# Design review: a minibinder against Salinibacter ruber HypA/HybF

The binder covered a mostly helical surface of HypA/HybF, a zinc finger protein involved in hydrogenase expression in Salinibacter ruber. On this surface, nonpolar side chains and glycines lay among acidic and basic residues.

Target sequence: MAKQTMEDPLLTIELVPKTSWCSNVRSRVSKEQWDMIRRDVYQRAGYKCEVCGGKGPEHPVECHEQWAYHDDAHVQELRRMLALCPSCHRVKHIGKAAVDGKMEEAIRHLKNVNGWTVDQAGLYVERAFKKWRTRSQHRWTVDTSILEEQFDVTV

Starting binder, 73 residues: MRSLEEYGISSEISERVLRTAPRWQREALGVDEDSERFFRFARSYARYAQRFGADLDTVERLIRLFFRYLAAQ

Computed backbone of the complex, before any changes:
Amino acid sequence: MAKQTMEDPLLTIELVPKTSWCSNVRSRVSKEQWDMIRRDVYQRAGYKCEVCGGKGPEHPVECHEQWAYHDDAHVQELRRMLALCPSCHRVKHIGKAAVDGKMEEAIRHLKNVNGWTVDQAGLYVERAFKKWRTRSQHRWTVDTSILEEQFDVTV
Amino acid sequence: MRSLEEYGISSEISERVLRTAPRWQREALGVDEDSERFFRFARSYARYAQRFGADLDTVERLIRLFFRYLAAQ
């Protein structure tokens, strides 16, 4: 039986460094551009979560900005936009989930999608916050070149 | 202030989480407006401990790490 290792999870936590909280795509494009981007993302995903294959009860999916952090060079690269069900999206933003009192729901979903024990899920969350702390000590160069290439949007 | 035991959480878990959290709340947030926010967090971590049998030392570390994240907001 295959469990995901903690080094190769299906569902990841993606906490944005505090030094990059104003650098997200949604805040840097017009409402019309954002609606165009997310409509395309949802349609390409068939309105199903690109991690777990599920969908939400009211809104099937939400648009998530997937960033890669090049820790040596301090480059924050926008890699793609994903359609995620609300449960997977909550795990990606587990800091917000905790503020909203939804930590239990987030950890349950994280462990279930990855096939982990409770202790493995807890350790992964601990590592995610520690990684966030380290990355938050640096300023990041933001690379959003994919927006122009894929969506003809200049930021 | 509300009791976590009203939500079916054992006294041991409730006491451990609430004892850790009041100091953390004051250090991280510094404001009384967060009493309801603090309660929501405390409840969410306490449910994680109780419903899943998570190790309480791990839960305490997660609460401490989360308050550092929140203080950066």

The binder's second helix lay against target A98, M103, E104, I107 and V118, and its third ran along target V125, E126, F129, W132 and R133. All structures and binding outcomes here were modeled predictions, not measurements. Each trial made replacements in the parent, the best binder up to that point.

Trial 1. L to T at position 62 was paired with Y to K at position 69. L62 had rested on target V125 and E126, and Y69 on target W21, G95, F129 and W132. The pair likely disfavored complex formation strongly. No reliable pose emerged; lost nonpolar contact was a plausible cause, but neither replacement could be singled out.

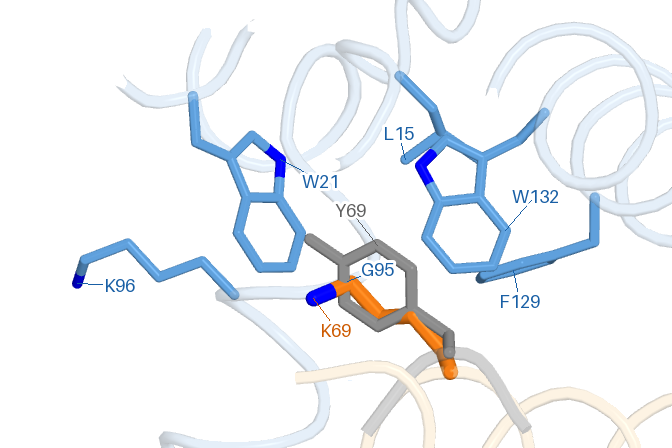
Y to K at position 69, with the old side chain gray, the new one orange, and target residues including W21, F129 and W132 blue. Each close-up shows one of several predicted models, with close polar atoms joined by dashes; the text goes by what most predictions agree on, which may be fewer bonds.

Trial 2. D to S at position 55 changed a loop residue that had grazed target D119. The interface was plausibly as stable as before, and the parent stayed. S55 found no lasting partner, and a new hydrogen bond from binder Y48 to the target G122 backbone brought no evident benefit.

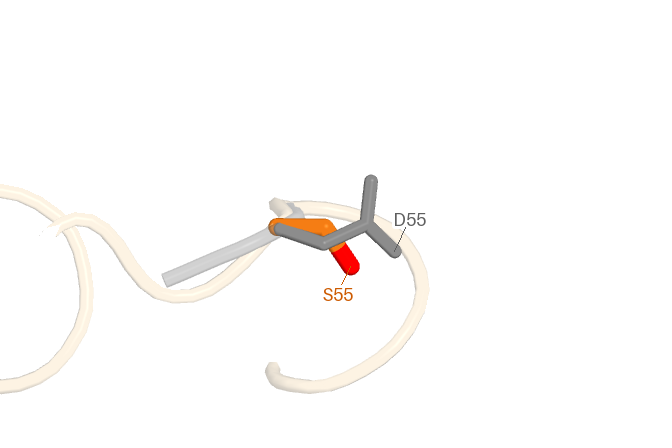
D to S at position 55, with no target residue near enough to draw.

Trial 3. L to F at position 62 came with Q to Y at position 73. L62 had touched target V125 and E126, and Q73 target W21. The modeled complex seemed far more loosely bound. Its arrangement was uncertain, so crowding by either new ring remained a guess.

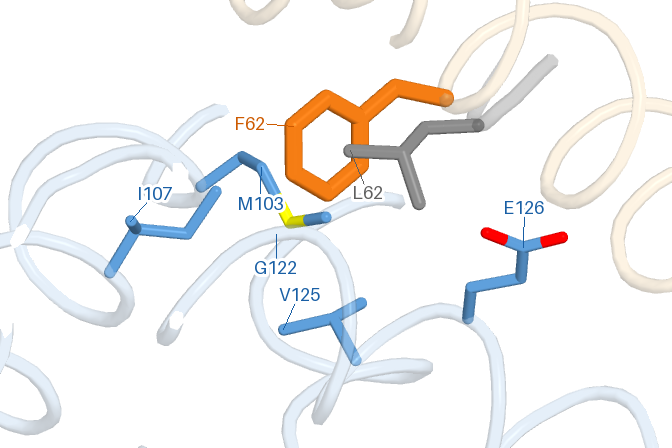
L to F at position 62, near target M103, I107, V125 and E126.

Trial 4. R to M at position 61 replaced an arginine salt-bridged to target E126. The variant was predicted to bind much worse. It had no dependable pose, but methionine carries no charge, which suggested that the pairing helped position the third helix.

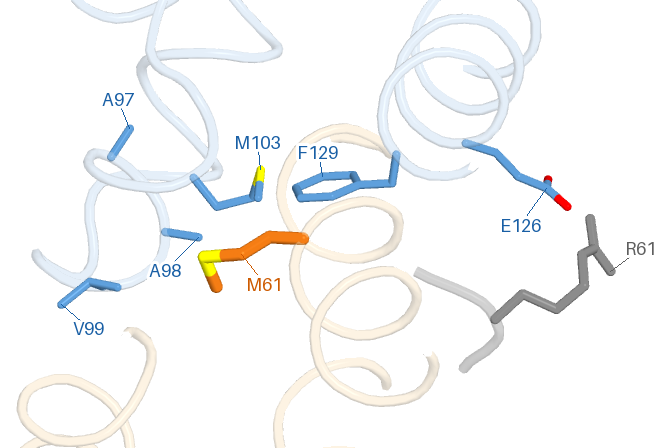
R to M at position 61, laid onto the parent's pose, with target residues including E126 and F129.

Trial 5. Y to H at position 69 altered the ring lying against target W21, G95, F129 and W132. Predicted binding was sharply down from the parent. The binder could not be placed reliably; the smaller, more polar ring may have covered this aromatic patch poorly.

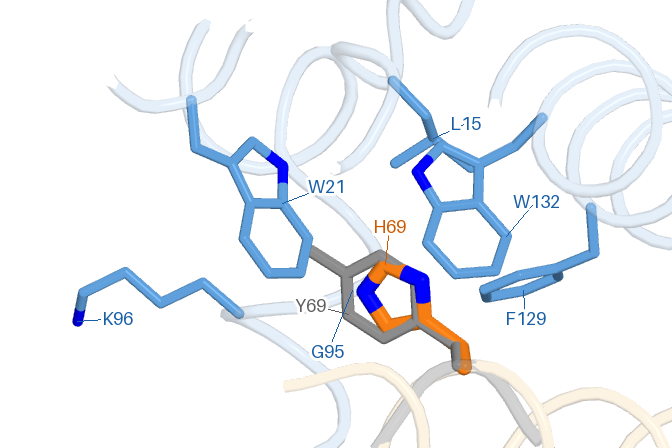
Y to H at position 69, near target W21, G95, F129 and W132.

Trial 6. Y to M at position 45 changed a side chain resting on target M103. The predicted advantage went to the variant by a wide margin, and it became the parent. M45 kept that contact, binder F41 also reached M103, and binder R37 and R40 engaged target V99, although binder F66 left target F129. The slimmer, flexible methionine probably let the second helix settle closer.

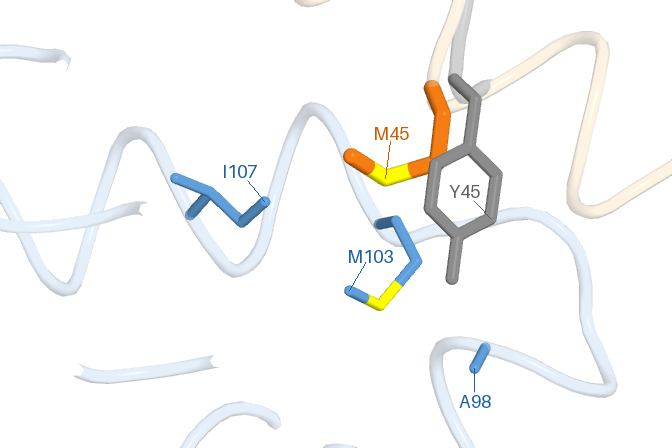
Y to M at position 45, near target A98, M103 and I107.

Trial 7. Y to M at position 69 replaced the ring beside target W21, G95, F129 and W132. This likely disfavored complex formation heavily. No trustworthy pose resulted, suggesting that a flexible nonpolar chain could not stand in for a broad aromatic face.

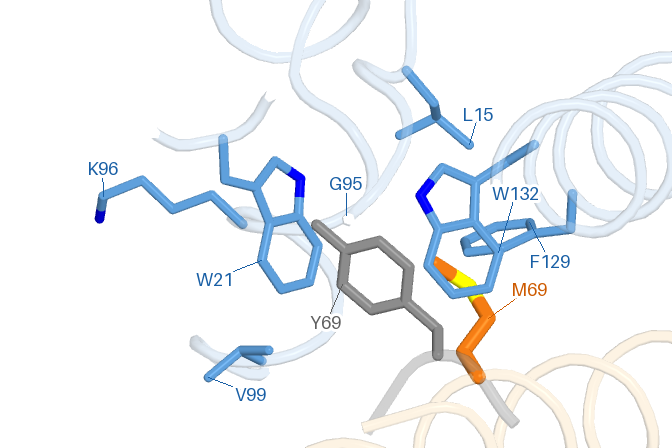
Y to M at position 69, laid onto the parent's pose, near target W21, F129 and W132.

Trial 8. D to S at position 55 was combined with L to E at position 65. D55 had brushed target D119, while L65 had lain on target E126, F129 and K130. The interface was plausibly more stable, and both replacements were carried forward. E65 kept those contacts and formed a salt bridge with target R133, despite the nearby negative E126. Binder S55 and T58 hydrogen-bonded to target D119, and binder Y48 to the target G122 backbone. Either replacement could have contributed.

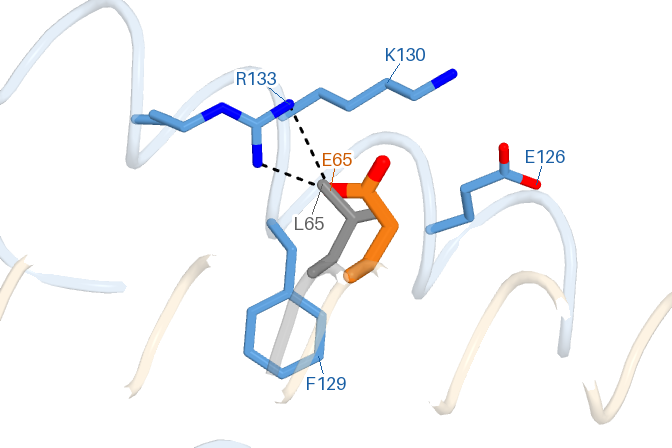
L to E at position 65, near target E126, F129, K130 and R133.

Trial 9. E to L at position 65 restored leucine where glutamate had paired with target R133. The modeled complex seemed more loosely bound. Leucine kept the packing but lacked the salt bridge, and hydrogen bonding from binder S55 and T58 to target D119 diminished. Glutamate therefore appeared to have contributed to the preceding gain.

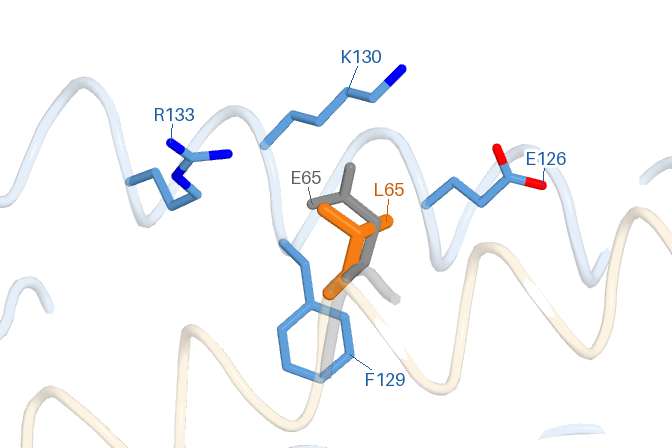
E to L at position 65, beside target E126, F129, K130 and R133.

Trial 10. E to Y at position 65 put a ring in place of the same partner of target R133. This variant was expected to bind far worse. Tyrosine still touched target E126, F129 and K130, but the salt bridge vanished, as did hydrogen bonds to target D119 and K18 from binder T58 and A72. Bulk may have compounded the loss of charge.

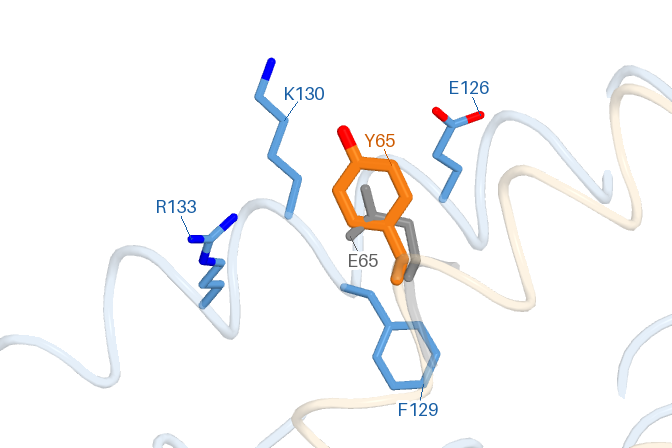
E to Y at position 65, with target E126, F129, K130 and R133.

Trial 11. F to L at position 52 changed a residue lying against target E104 and R108. Computed binding was up, and the variant became the parent. L52 held both contacts and added target V118, while binder R51 settled against E104. The smaller nonpolar side chain apparently fitted this space better.

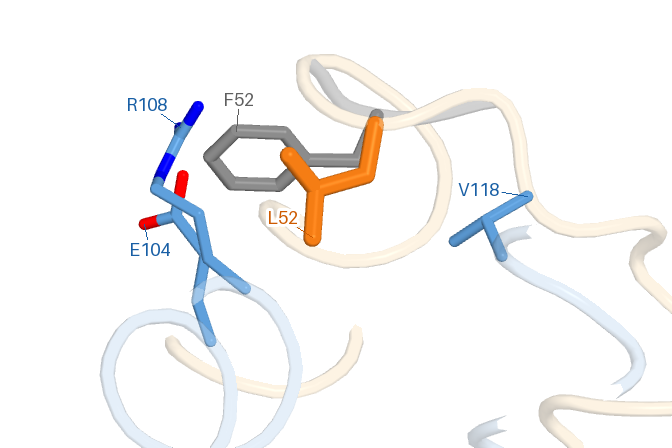
F to L at position 52, near target E104, R108 and V118.

Trial 12. A to P at position 54 altered a loop residue touching target V118. The predicted advantage lay with the parent. Proline still met V118, but binder Y48 lost its hydrogen bonds to the backbone of target V118 and G122. A stiffer loop may have displaced the tyrosine.

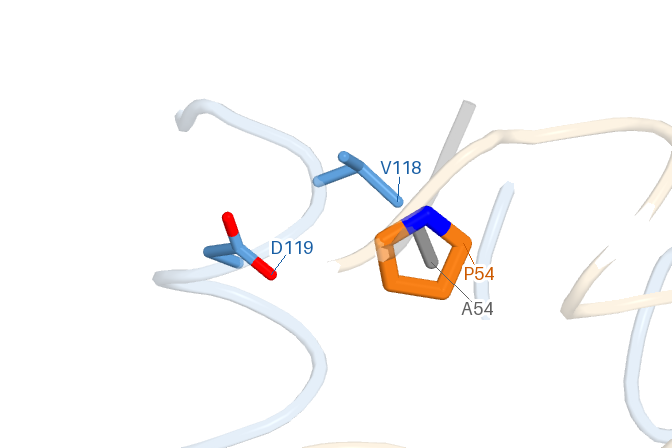
A to P at position 54, near target V118 and D119.

Trial 13. Y to F at position 48 removed the hydroxyl from a tyrosine that had contacted target I107 and V118 and hydrogen-bonded to the V118 and G122 backbone. This likely disfavored complex formation. F48 retained the ring contacts without the hydrogen bonds, pointing to a useful role for the hydroxyl.

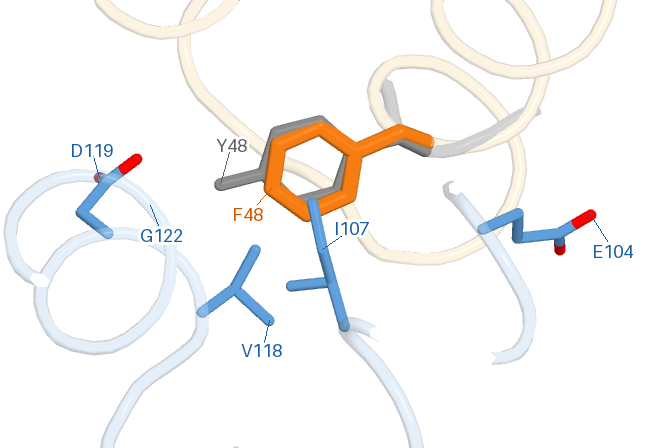
Y to F at position 48, near target I107, V118 and G122.

Trial 14. A to P at position 54 was joined by Y to W at position 69. A54 had touched target V118, and Y69 target G95, F129 and W132. The interface was plausibly less stable. Both new residues kept those contacts, but binder Y48 lost its backbone hydrogen bonds and its packing against V118. Proline alone had broken the same bonds, so tryptophan's own effect remained unclear.

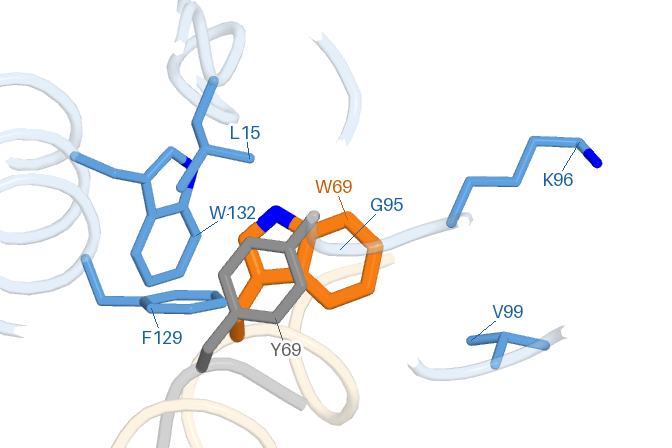
Y to W at position 69, near target G95, F129 and W132.

Trial 15. L to D at position 52 accompanied T to R at position 58. L52 had contacted target E104, R108 and V118; T58 had hydrogen-bonded to target D119 and touched G122. The modeled complex seemed more loosely bound. D52 formed a salt bridge with target R108, and R58 with target E126. However, D52 left V118 and sat near the like-charged E104, R58 lacked the D119 bond, and binder R51 lost its bridge to E104. Together these costs probably outweighed the new pairings.

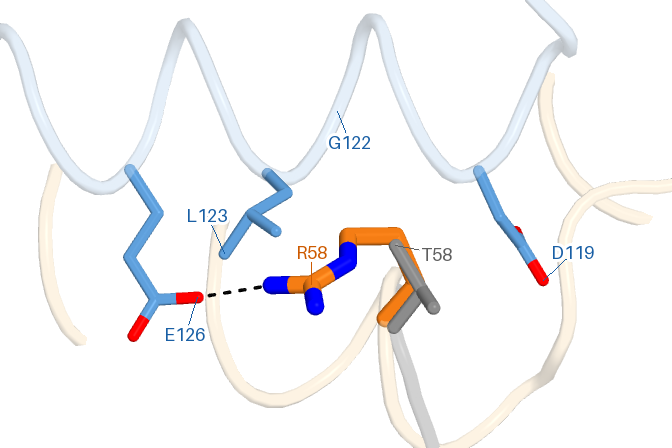
T to R at position 58, near target D119, G122, L123 and E126.

Trial 16. Q to F at position 73 changed the binder's last residue, which had skimmed target W132. The variant was predicted to bind worse. F73 lay against target W21, and the contacts did not explain the decline.

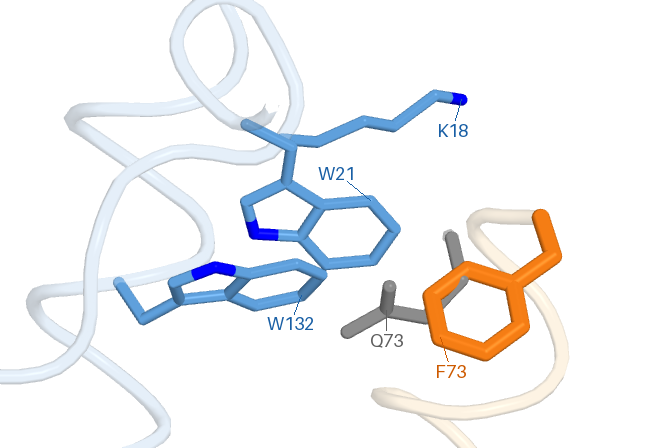
Q to F at position 73, near target K18, W21 and W132.

Trial 17. Y to W at position 48 enlarged the ring that had touched target I107 and V118 and bonded to the V118 and G122 backbone. Predicted binding fell far below the parent's. W48 touched all three without those hydrogen bonds, and binder R51 and L52 no longer packed against target E104. Beyond lacking the hydroxyl, the larger ring probably disturbed its neighbors.

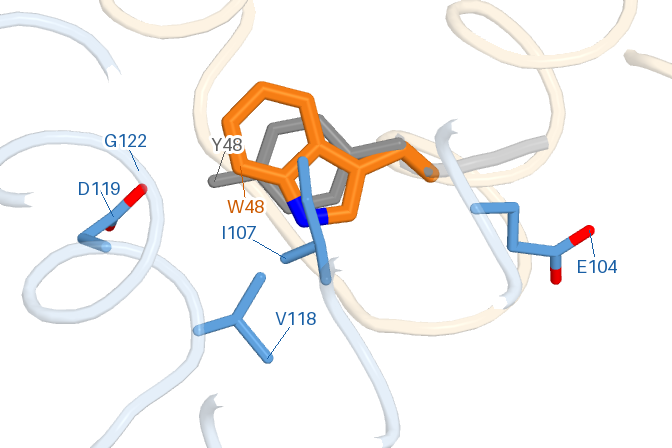
Y to W at position 48, near target E104, I107, V118 and G122.

Trial 18. M to E at position 45 introduced a charge where methionine had rested on target M103. The predicted advantage went heavily to the parent. E45 hardly reached M103, and binder Y48 lost its hydrogen bond to target G122. A carboxylate was probably ill suited to this nonpolar spot.

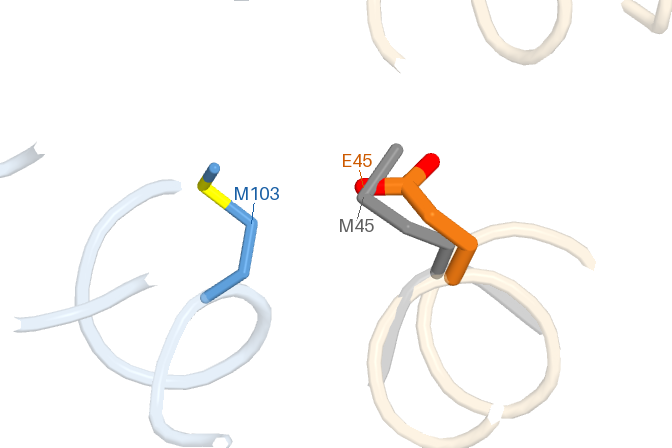
M to E at position 45, beside target M103.

The best design came from trial 11 and carried Y to M at position 45, F to L at position 52, D to S at position 55 and L to E at position 65. Its interface was modeled with confidence, and it was predicted to bind far better than the starting binder.

Final binder: MRSLEEYGISSEISERVLRTAPRWQREALGVDEDSERFFRFARSMARYAQRLGASLDTVERLIREFFRYLAAQ

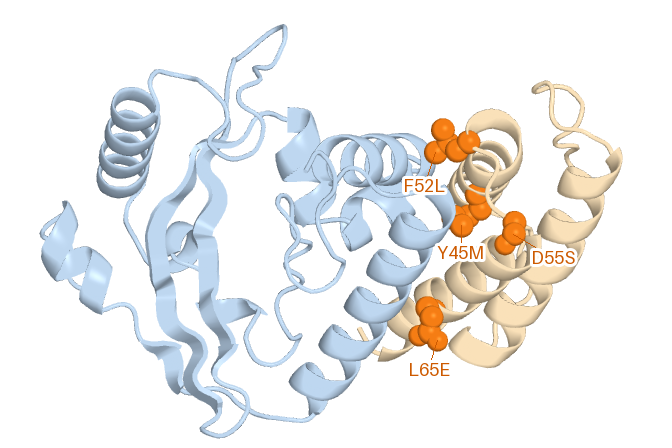
The final complex, with the target pale blue, the binder pale orange and side chains that differ from the start as orange spheres.

On the binder's second helix, the predictions favored moderately sized nonpolar side chains: methionine at 45 against target M103, and leucine at 52 reaching target V118. Between them they favored tyrosine at 48, whose hydroxyl met the target backbone. On the third helix they favored arginine at 61 for target E126, glutamate at 65 for target R133, and tyrosine at 69 over target G95, F129 and W132. Small hydroxyl-bearing residues at 55 and 58, facing target D119, and leucine at 62 also belonged to the preferred interface, though their individual benefits were not established.

The predictions argued against tyrosine or glutamate at 45, other large aromatics at 48, proline at 54, leucine or tyrosine at 65, smaller or nonaromatic residues at 69, and phenylalanine at 73. They favored an added salt bridge where the surrounding packing and hydrogen bonds largely survived.